# Design review: an antibody Fv against an unannotated bacterial protein

The target, an unannotated bacterial protein or one domain of it: MADPIIPVVLWRPHCPFCRMLFSGIEQHGLKVELRNIWEDDEARTLLNQRIGSETVPSVLVGDEILVNPSITELMAVMREANK

The starting Fv: VH: EVQLVESGGGLVQPGGSLRLSCAASGFTFSDQAMNWVRQAPGKGLEWVGEILIKFRGYTTHYAESVKGRFTISRDDSKNSLYLQMNSLKTEDTAVYYCARMEHGPEDDGSNNVSFDPWGQGTTVTVSS VL: DIVMTQTPLSLSVTPGQPASISCKSSQSLLNDMGHTHLNWVLQKPGQSPQRLIYEVSNRASGVPDRFSGSGSGTDFTLKISRVEAEDVGVYYCMQAAGPITFGQGTKLEIK

Folding the sequences together gives this model.
Amino acid sequence: MADPIIPVVLWRPHCPFCRMLFSGIEQHGLKVELRNIWEDDEARTLLNQRIGSETVPSVLVGDEILVNPSITELMAVMREANK
Amino acid sequence: EVQLVESGGGLVQPGGSLRLSCAASGFTFSDQAMNWVRQAPGKGLEWVGEILIKFRGYTTHYAESVKGRFTISRDDSKNSLYLQMNSLKTEDTAVYYCARMEHGPEDDGSNNVSFDPWGQGTTVTVSS
Amino acid sequence: DIVMTQTPLSLSVTPGQPASISCKSSQSLLNDMGHTHLNWVLQKPGQSPQRLIYEVSNRASGVPDRFSGSGSGTDFTLKISRVEAEDVGVYYCMQAAGPITFGQGTKLEIK
């Protein structure tokens, strides 16, 4: 039995696409971990290491990282990762 | 008819405290980050700080000039934004505005991270 | 903090003539998504500030097309093609790439 993957959302203030993704997350009742790269140097470093930039929102789903995904894309990746 | 109305300004002595309020109407207050901006007499605009929404943990950020002395809070059930000002100094004398920070990708591909609307302001005078 | 420097600080214009205001930032305002959060704000005499332009060049609703913004990186310009009496006030640039900062303001007056 495998536990459901909890996506990790890397975000920052002053980010319209972050706001859009958060609205989708709330609307669908998705459980996520949030990491604000303005306050979290480890998250900022991880993001730069994984994608070579500080592009947000970026979502870690297991071993994958999604750069600026829609809620639909995020949910599709999560369904695949949890099977 | 989106509106922001500040209140609570007045005369206070240096070292004193004052609490400002901003009443919001005409939009879903709980969905919007809110800000305080001030303007000293005859001077330009100075950002004071921001407070994010509940989903973002009500995270606050402050200008260095007020950090440790001012506290921003909000009550989403009352559509209200607050600024608690402690250890006031004469340089805190200003008109204080609340402002809604609009966030959104626009249809034309641009991003909108701006203040709209602004309230009418409330005056704080810190004087001996 | 990102420092925003406006020039000129004061401008006196004959009605019908153009006006131009420069705003320079201490670092690039271009973010990793390719967006530049540079805004222009107008404060008319005795009034609260009001949004004028967002993301360099986009006019807010109700702003006449004689207002235009341009620029990139660290250098930005607001232009008014034909100044009208109602354009009097103080113009501020504002960045939201980081914690909010404003330029010093440019006071526009009519000759």

The site centred on the target's R12–C15 loop and the helical surface beginning at P16. Both antibody chains surrounded target H14, which made hydrogen bonds with VH E50 and the backbone of CDR-L3. CDR-H3 lay over P16, F17, R19 and M20, while CDR-H2 covered a largely hydrophobic patch around W11 and F22. CDR-L1 reached the loop carrying E54 and T55.

Binder residues are marked VH or VL and numbered sequentially along each chain; unmarked residues are the target's. All structures and binding effects were predicted rather than measured, and are at best reasonable guesses.

## VL A97L

The VL A97L mutant was predicted to bind far less strongly than the start. The alanine, in CDR-L3, only grazed target W38, and with leucine the complex could not be modelled reliably. Its neighbours VL A96 and VL G98 hydrogen-bonded to H14 through their backbones, so extra bulk between them may have distorted that arrangement.

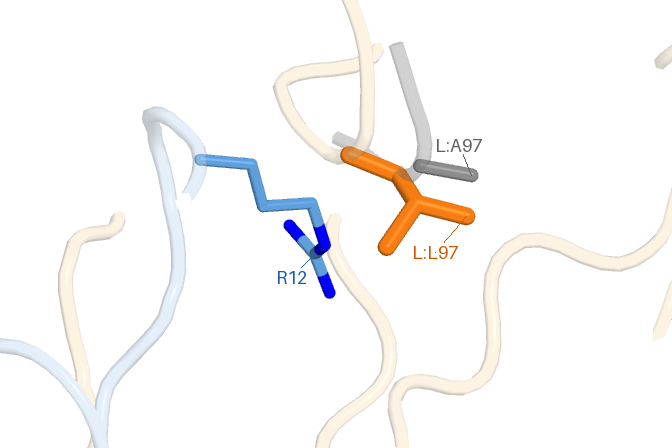
VL A97L near target R12, with the old side chain in gray, the new one in orange and the target in blue. In every panel, a dashed line is a polar contact in that particular model; the description keeps to bonds found in a majority of the models.

## VH Q32N

What VH Q32N did was reduce predicted binding relative to the start. This CDR-H1 glutamine made marginal contact with target R19. Asparagine keeps the amide on a shorter side chain, but the mutant's placement was uncertain, so the contacts could not explain the loss.

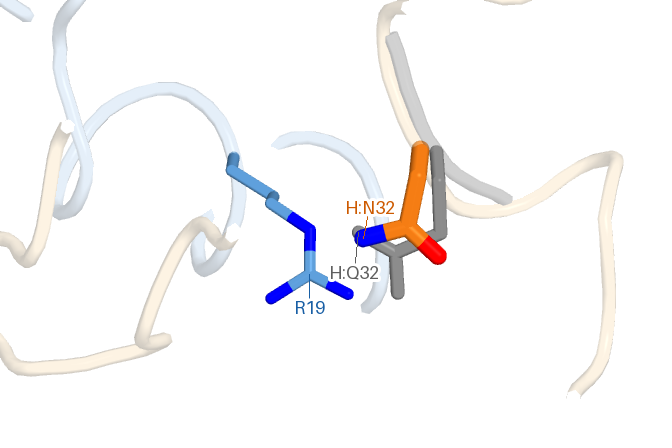
VH Q32N beside target R19, with the mutant laid onto the earlier design's pose.

## VL D32Y

Carrying VL D32Y, the binder was predicted to be severely impaired compared with the start. The CDR-L1 aspartate had hydrogen-bonded to the backbone of target E54 and rested against E54 and T55. No dependable binding geometry emerged for tyrosine, whose large ring presumably could not replace a short polar group so close to the target loop.

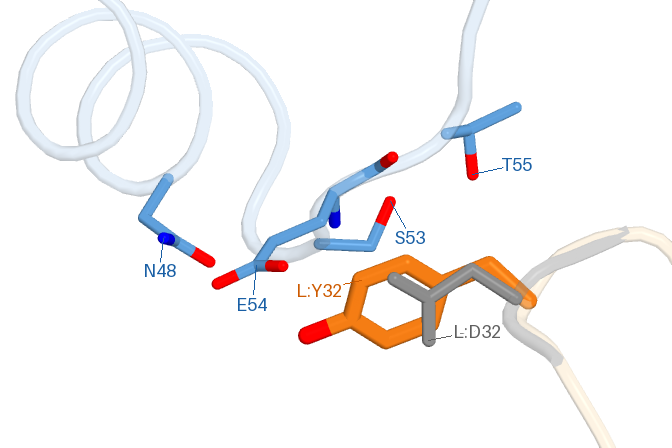
VL D32Y superimposed on the earlier pose, with target N48, S53, E54 and T55.

## VH H103E

The VH H103E mutant was expected to bind far more strongly than the start, and became the best design so far. The CDR-H3 histidine had lain against target R19 and hydrogen-bonded to it through the main chain. Glutamate kept both interactions and added hydrogen bonds to the backbone of H14 and C15. A carboxylate is a good acceptor for backbone NH groups, which likely explained the gain, even though VH R56 now sat near the similarly charged R19.

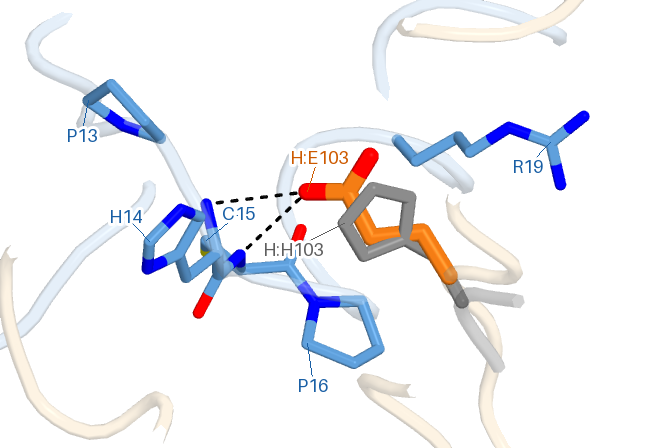
VH H103E with target P13, H14, C15, P16 and R19.

## VH P105I

Added to VH H103E, VH P105I boosted predicted binding and was carried forward. Isoleucine covered the same target residues as proline, P16, F17 and M20, and may have fitted this nonpolar surface better or freed the CDR-H3 backbone. Elsewhere, VL H35 came into contact with F17, and VH R56 was no longer close to R19, so part of the benefit could have been indirect.

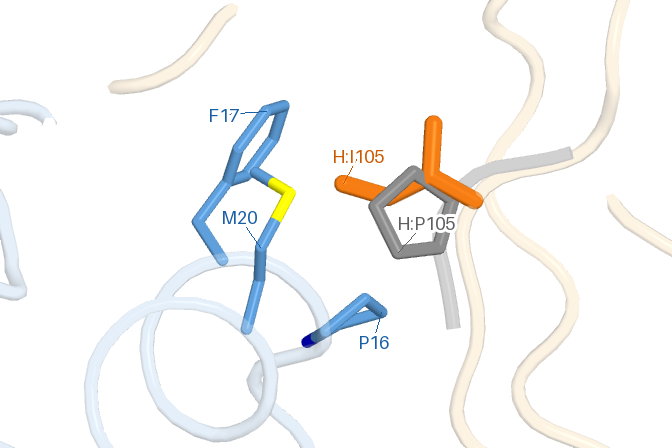
VH P105I with target P16, F17 and M20.

## VH M101L

With VH M101L, modelled binding was essentially unchanged from the best design so far, and methionine stayed. Methionine had packed against target H14, whereas leucine scarcely reached it. VH E103 also lost its packing on H14, C15 and P16, and VH R56 approached R19 again. These shifts apparently cost little.

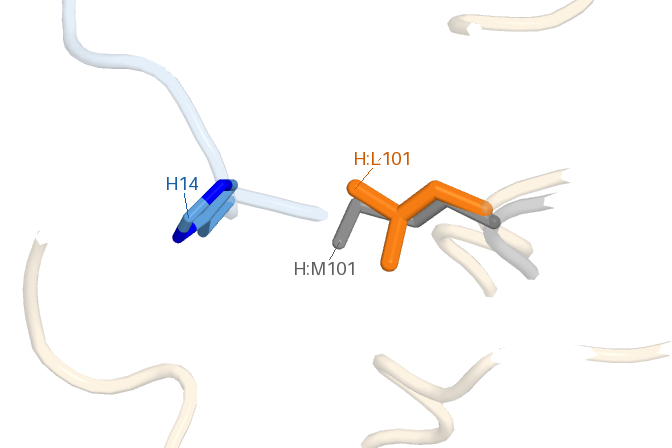
VH M101L beside target H14.

## VH F55V

The VH F55V mutant was predicted to bind less strongly than the best design so far. In that design the CDR-H2 phenylalanine spanned target F22, I25, E26 and L34, but valine reached only F22. Although hydrophobic, it seemed too small to bridge the helix and the neighbouring strand.

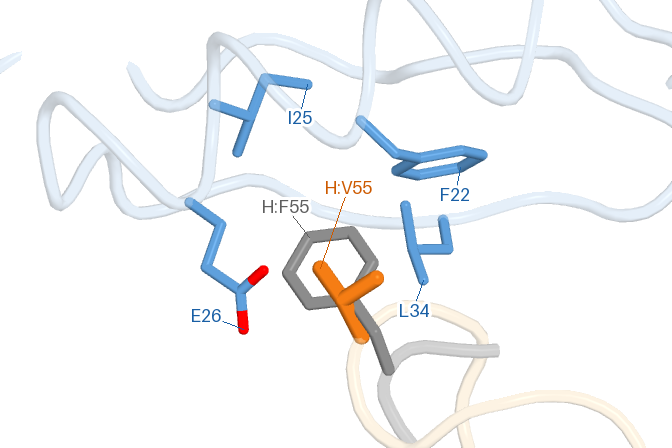
VH F55V with target F22, I25, E26 and L34.

## VL H35M

VL H35M basically left predicted binding as it was, and was not kept. Methionine preserved the CDR-L1 histidine's contact with target F17 and extended to P16. New hydrogen bonds joined VH Q32 to R19 and the VL D32 backbone to T55. However, VH E103 and VH N111 both stopped packing against P16, so gains and losses may have cancelled.

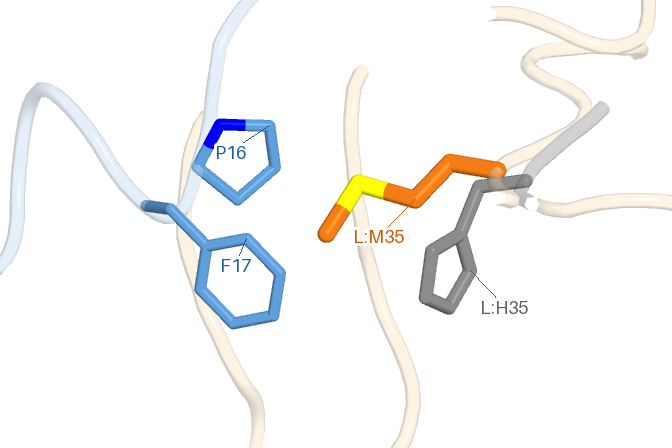
VL H35M with target P16 and F17.

## VH G104V

Carrying VH G104V, the Fv was expected to bind more weakly than the best design so far. Glycine brushed target P16, and valine managed only glancing contact with P16 and R19. The contacts offered no clear cause, though a branched residue may have strained the loop between VH E103 and VH I105.

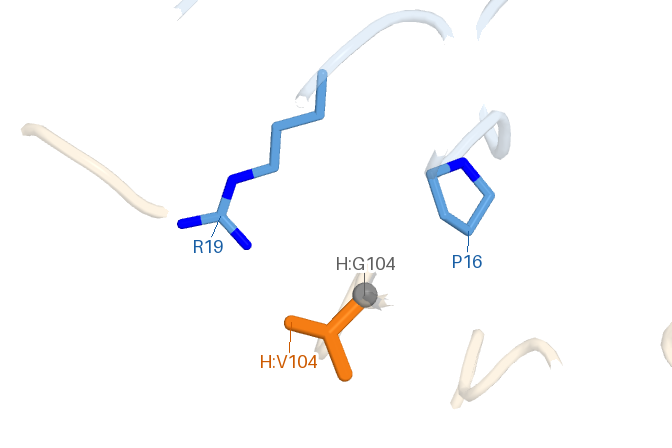
VH G104V near target P16 and R19.

## VH E50R

The VH E50R mutant was predicted to bind far less strongly than the best design so far, and could not be placed on the target with confidence. The CDR-H2 glutamate had hydrogen-bonded to H14. Arginine is longer, positively charged and a donor rather than an acceptor, so it was likely a poor partner for this closely surrounded histidine.

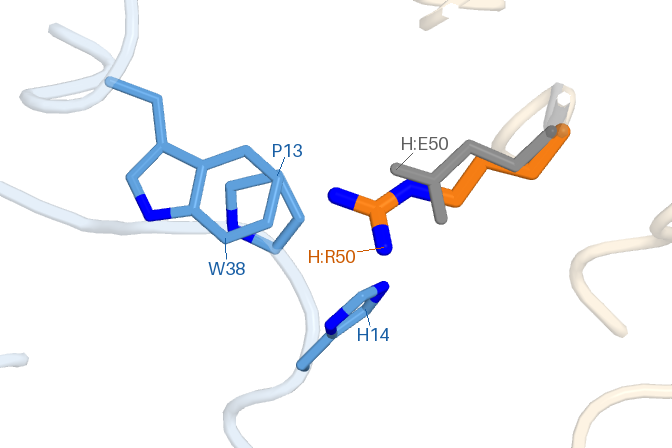
VH E50R overlaid on the earlier pose, with target P13, H14 and W38.

## VH F55Y

The predicted effect of VH F55Y was to reduce binding, so phenylalanine stayed. Tyrosine retained target F22 and I25 but lost E26 and L34, and VH E103 no longer packed against R19. The added hydroxyl may have displaced the ring. As with valine, the poorer result went with incomplete coverage of the patch.

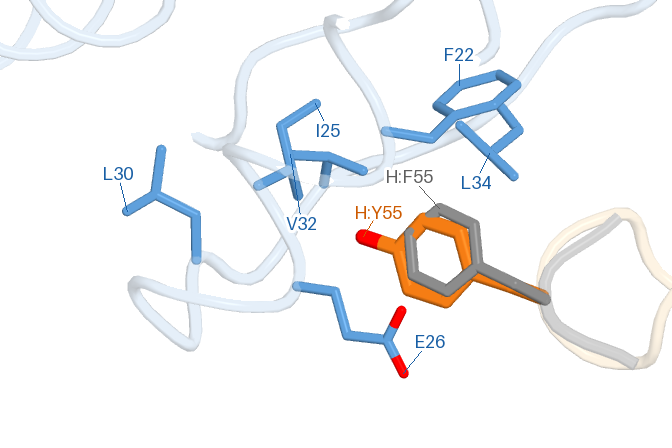
VH F55Y among target residues including F22, I25, E26 and L34.

## VH N111W

With VH N111W, computed binding was greatly impaired relative to the best design so far. The CDR-H3 asparagine touched target P16, and tryptophan reached F17 as well. Yet VH E103 lost packing against H14 and C15, while framework residue VH H61 shifted its packing from P13 to E39. The bulky indole may have disturbed the surrounding fit, although these changes hardly explained so large a drop.

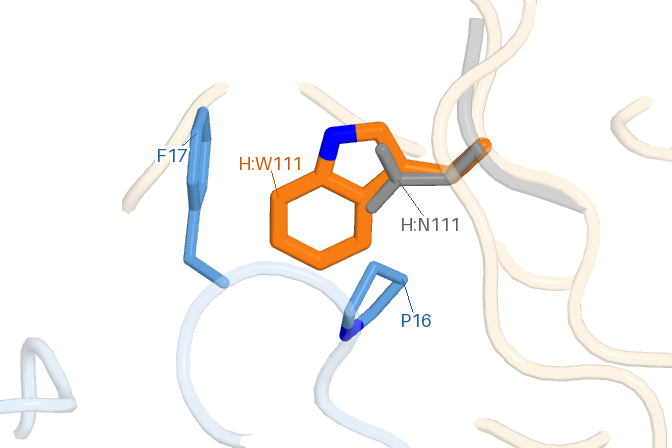
VH N111W with target P16 and F17.

## VL M33F

The VL M33F mutant was expected to bind about as strongly as the best design so far, and was set aside. Phenylalanine kept the methionine's contacts with target F17, T55 and N68 and added target V56. Next to it, VL D32 traded its hydrogen bond to the E54 backbone for one to T55, and the VL A97 backbone bonded to R12. This edge of the site seemed to accommodate a ring without rewarding it.

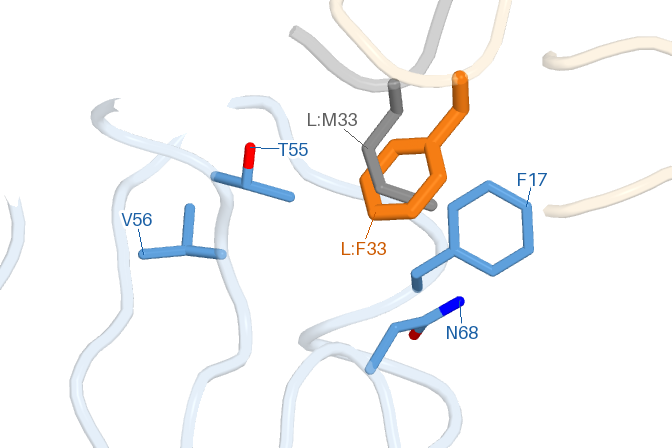
VL M33F with target F17, T55, V56 and N68.

## VH R56V

What VH R56V did was strengthen predicted binding, and it joined VH H103E/P105I in the best design so far. Like arginine, valine lay against target W11 and F22. VH E103 gained a salt bridge with R19 while giving up packing on H14, C15 and P16. A compact nonpolar residue plausibly suited the aromatic patch, and removing a positive charge may have helped R19 pair with the glutamate.

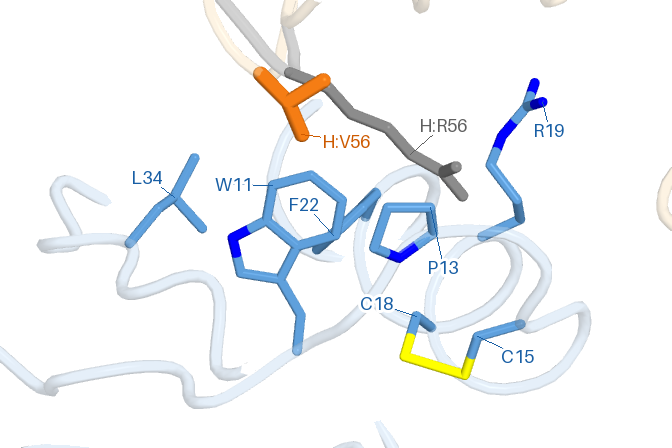
VH R56V among target residues including W11, R19 and F22.

## VL P99S

Carrying VL P99S, the binder was about level in predicted binding with the best design so far, which kept its proline. That CDR-L3 ring had rested on target W38. Serine only skimmed W38, and VH H61 lost its contact there too, suggesting that packing on this tryptophan contributed little.

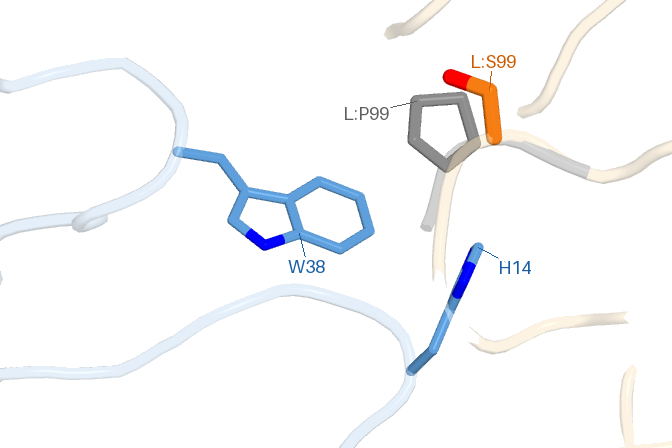
VL P99S with target H14 and W38.

## VH I105V

The VH I105V mutant was predicted to bind about as strongly as the best design so far, and isoleucine was retained. Valine still contacted target P16, F17 and M20. Either β-branched hydrophobic residue appeared sufficient, with little owed to isoleucine's extra carbon.

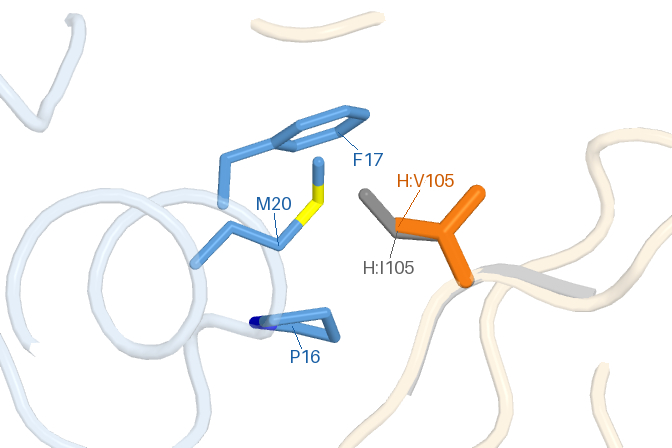
VH I105V with target P16, F17 and M20.

## VH V113Y

VH V113Y left computed binding much as it was, and was not adopted. Tyrosine, like the CDR-H3 valine, packed against target H14 and P16. Salt bridges appeared between VH D31 and R19 and between VL D32 and R12, but VH E103 lost its hydrogen bonds to the H14 and C15 backbone, and VH M101 came away from H14. The new interactions may have compensated for those lost at the centre.

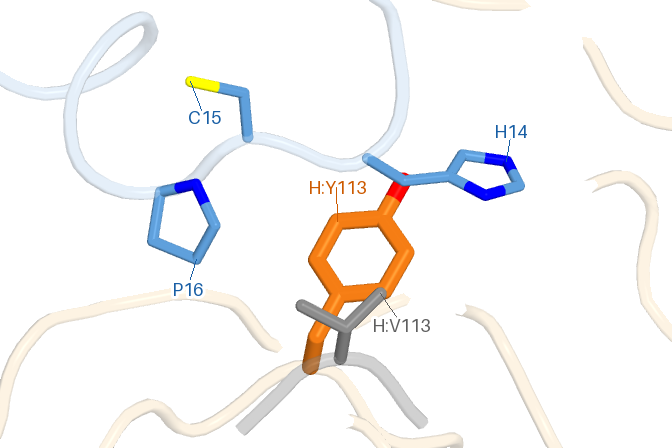
VH V113Y with target H14, C15 and P16.

## VH R56V/H103E/P105I

The best design overall carried VH R56V/H103E/P105I with VL unchanged. It was predicted to bind far more strongly than the start, and its interface was modelled with confidence.

Its sequence: VH: EVQLVESGGGLVQPGGSLRLSCAASGFTFSDQAMNWVRQAPGKGLEWVGEILIKFVGYTTHYAESVKGRFTISRDDSKNSLYLQMNSLKTEDTAVYYCARMEEGIEDDGSNNVSFDPWGQGTTVTVSS VL: DIVMTQTPLSLSVTPGQPASISCKSSQSLLNDMGHTHLNWVLQKPGQSPQRLIYEVSNRASGVPDRFSGSGSGTDFTLKISRVEAEDVGVYYCMQAAGPITFGQGTKLEIK

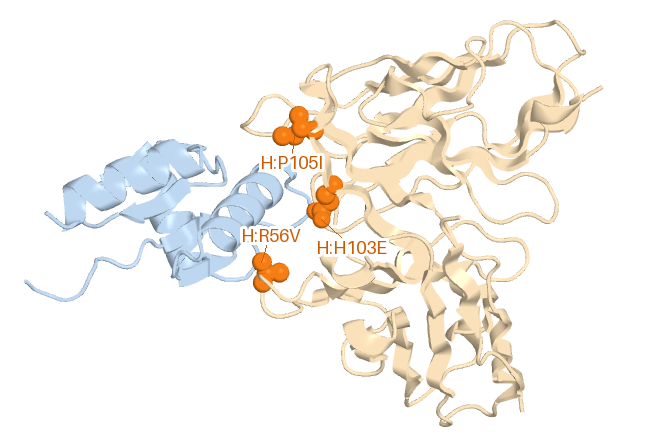
The whole complex, with the target in pale blue, the binder in pale orange and the VH R56V/H103E/P105I side chains as orange spheres.

## What this target wants from a binder

The predictions favored acidic side chains at the polar anchors: VH E50 for target H14, VH E103 for the H14–C15 backbone and R19, and VL D32 for the E54–T55 loop. Around them, they favored well-fitted hydrophobic residues: phenylalanine at VH 55 across F22, I25, E26 and L34, valine over arginine at VH 56 against W11 and F22, and isoleucine or valine at VH 105 on P16, F17 and M20. VH 101 and 113 and VL 33, 35 and 99 each tolerated the one alternative tried, without gain.

The changes most strongly disfavored were a charge reversal at VH 50 and bulky replacements at VL 32, VL 97 and VH 111. The predictions also argued against shortening VH Q32, putting valine in place of VH G104, and shrinking or hydroxylating VH F55. A larger side chain that reached more of the target was not, by itself, enough to improve predicted binding.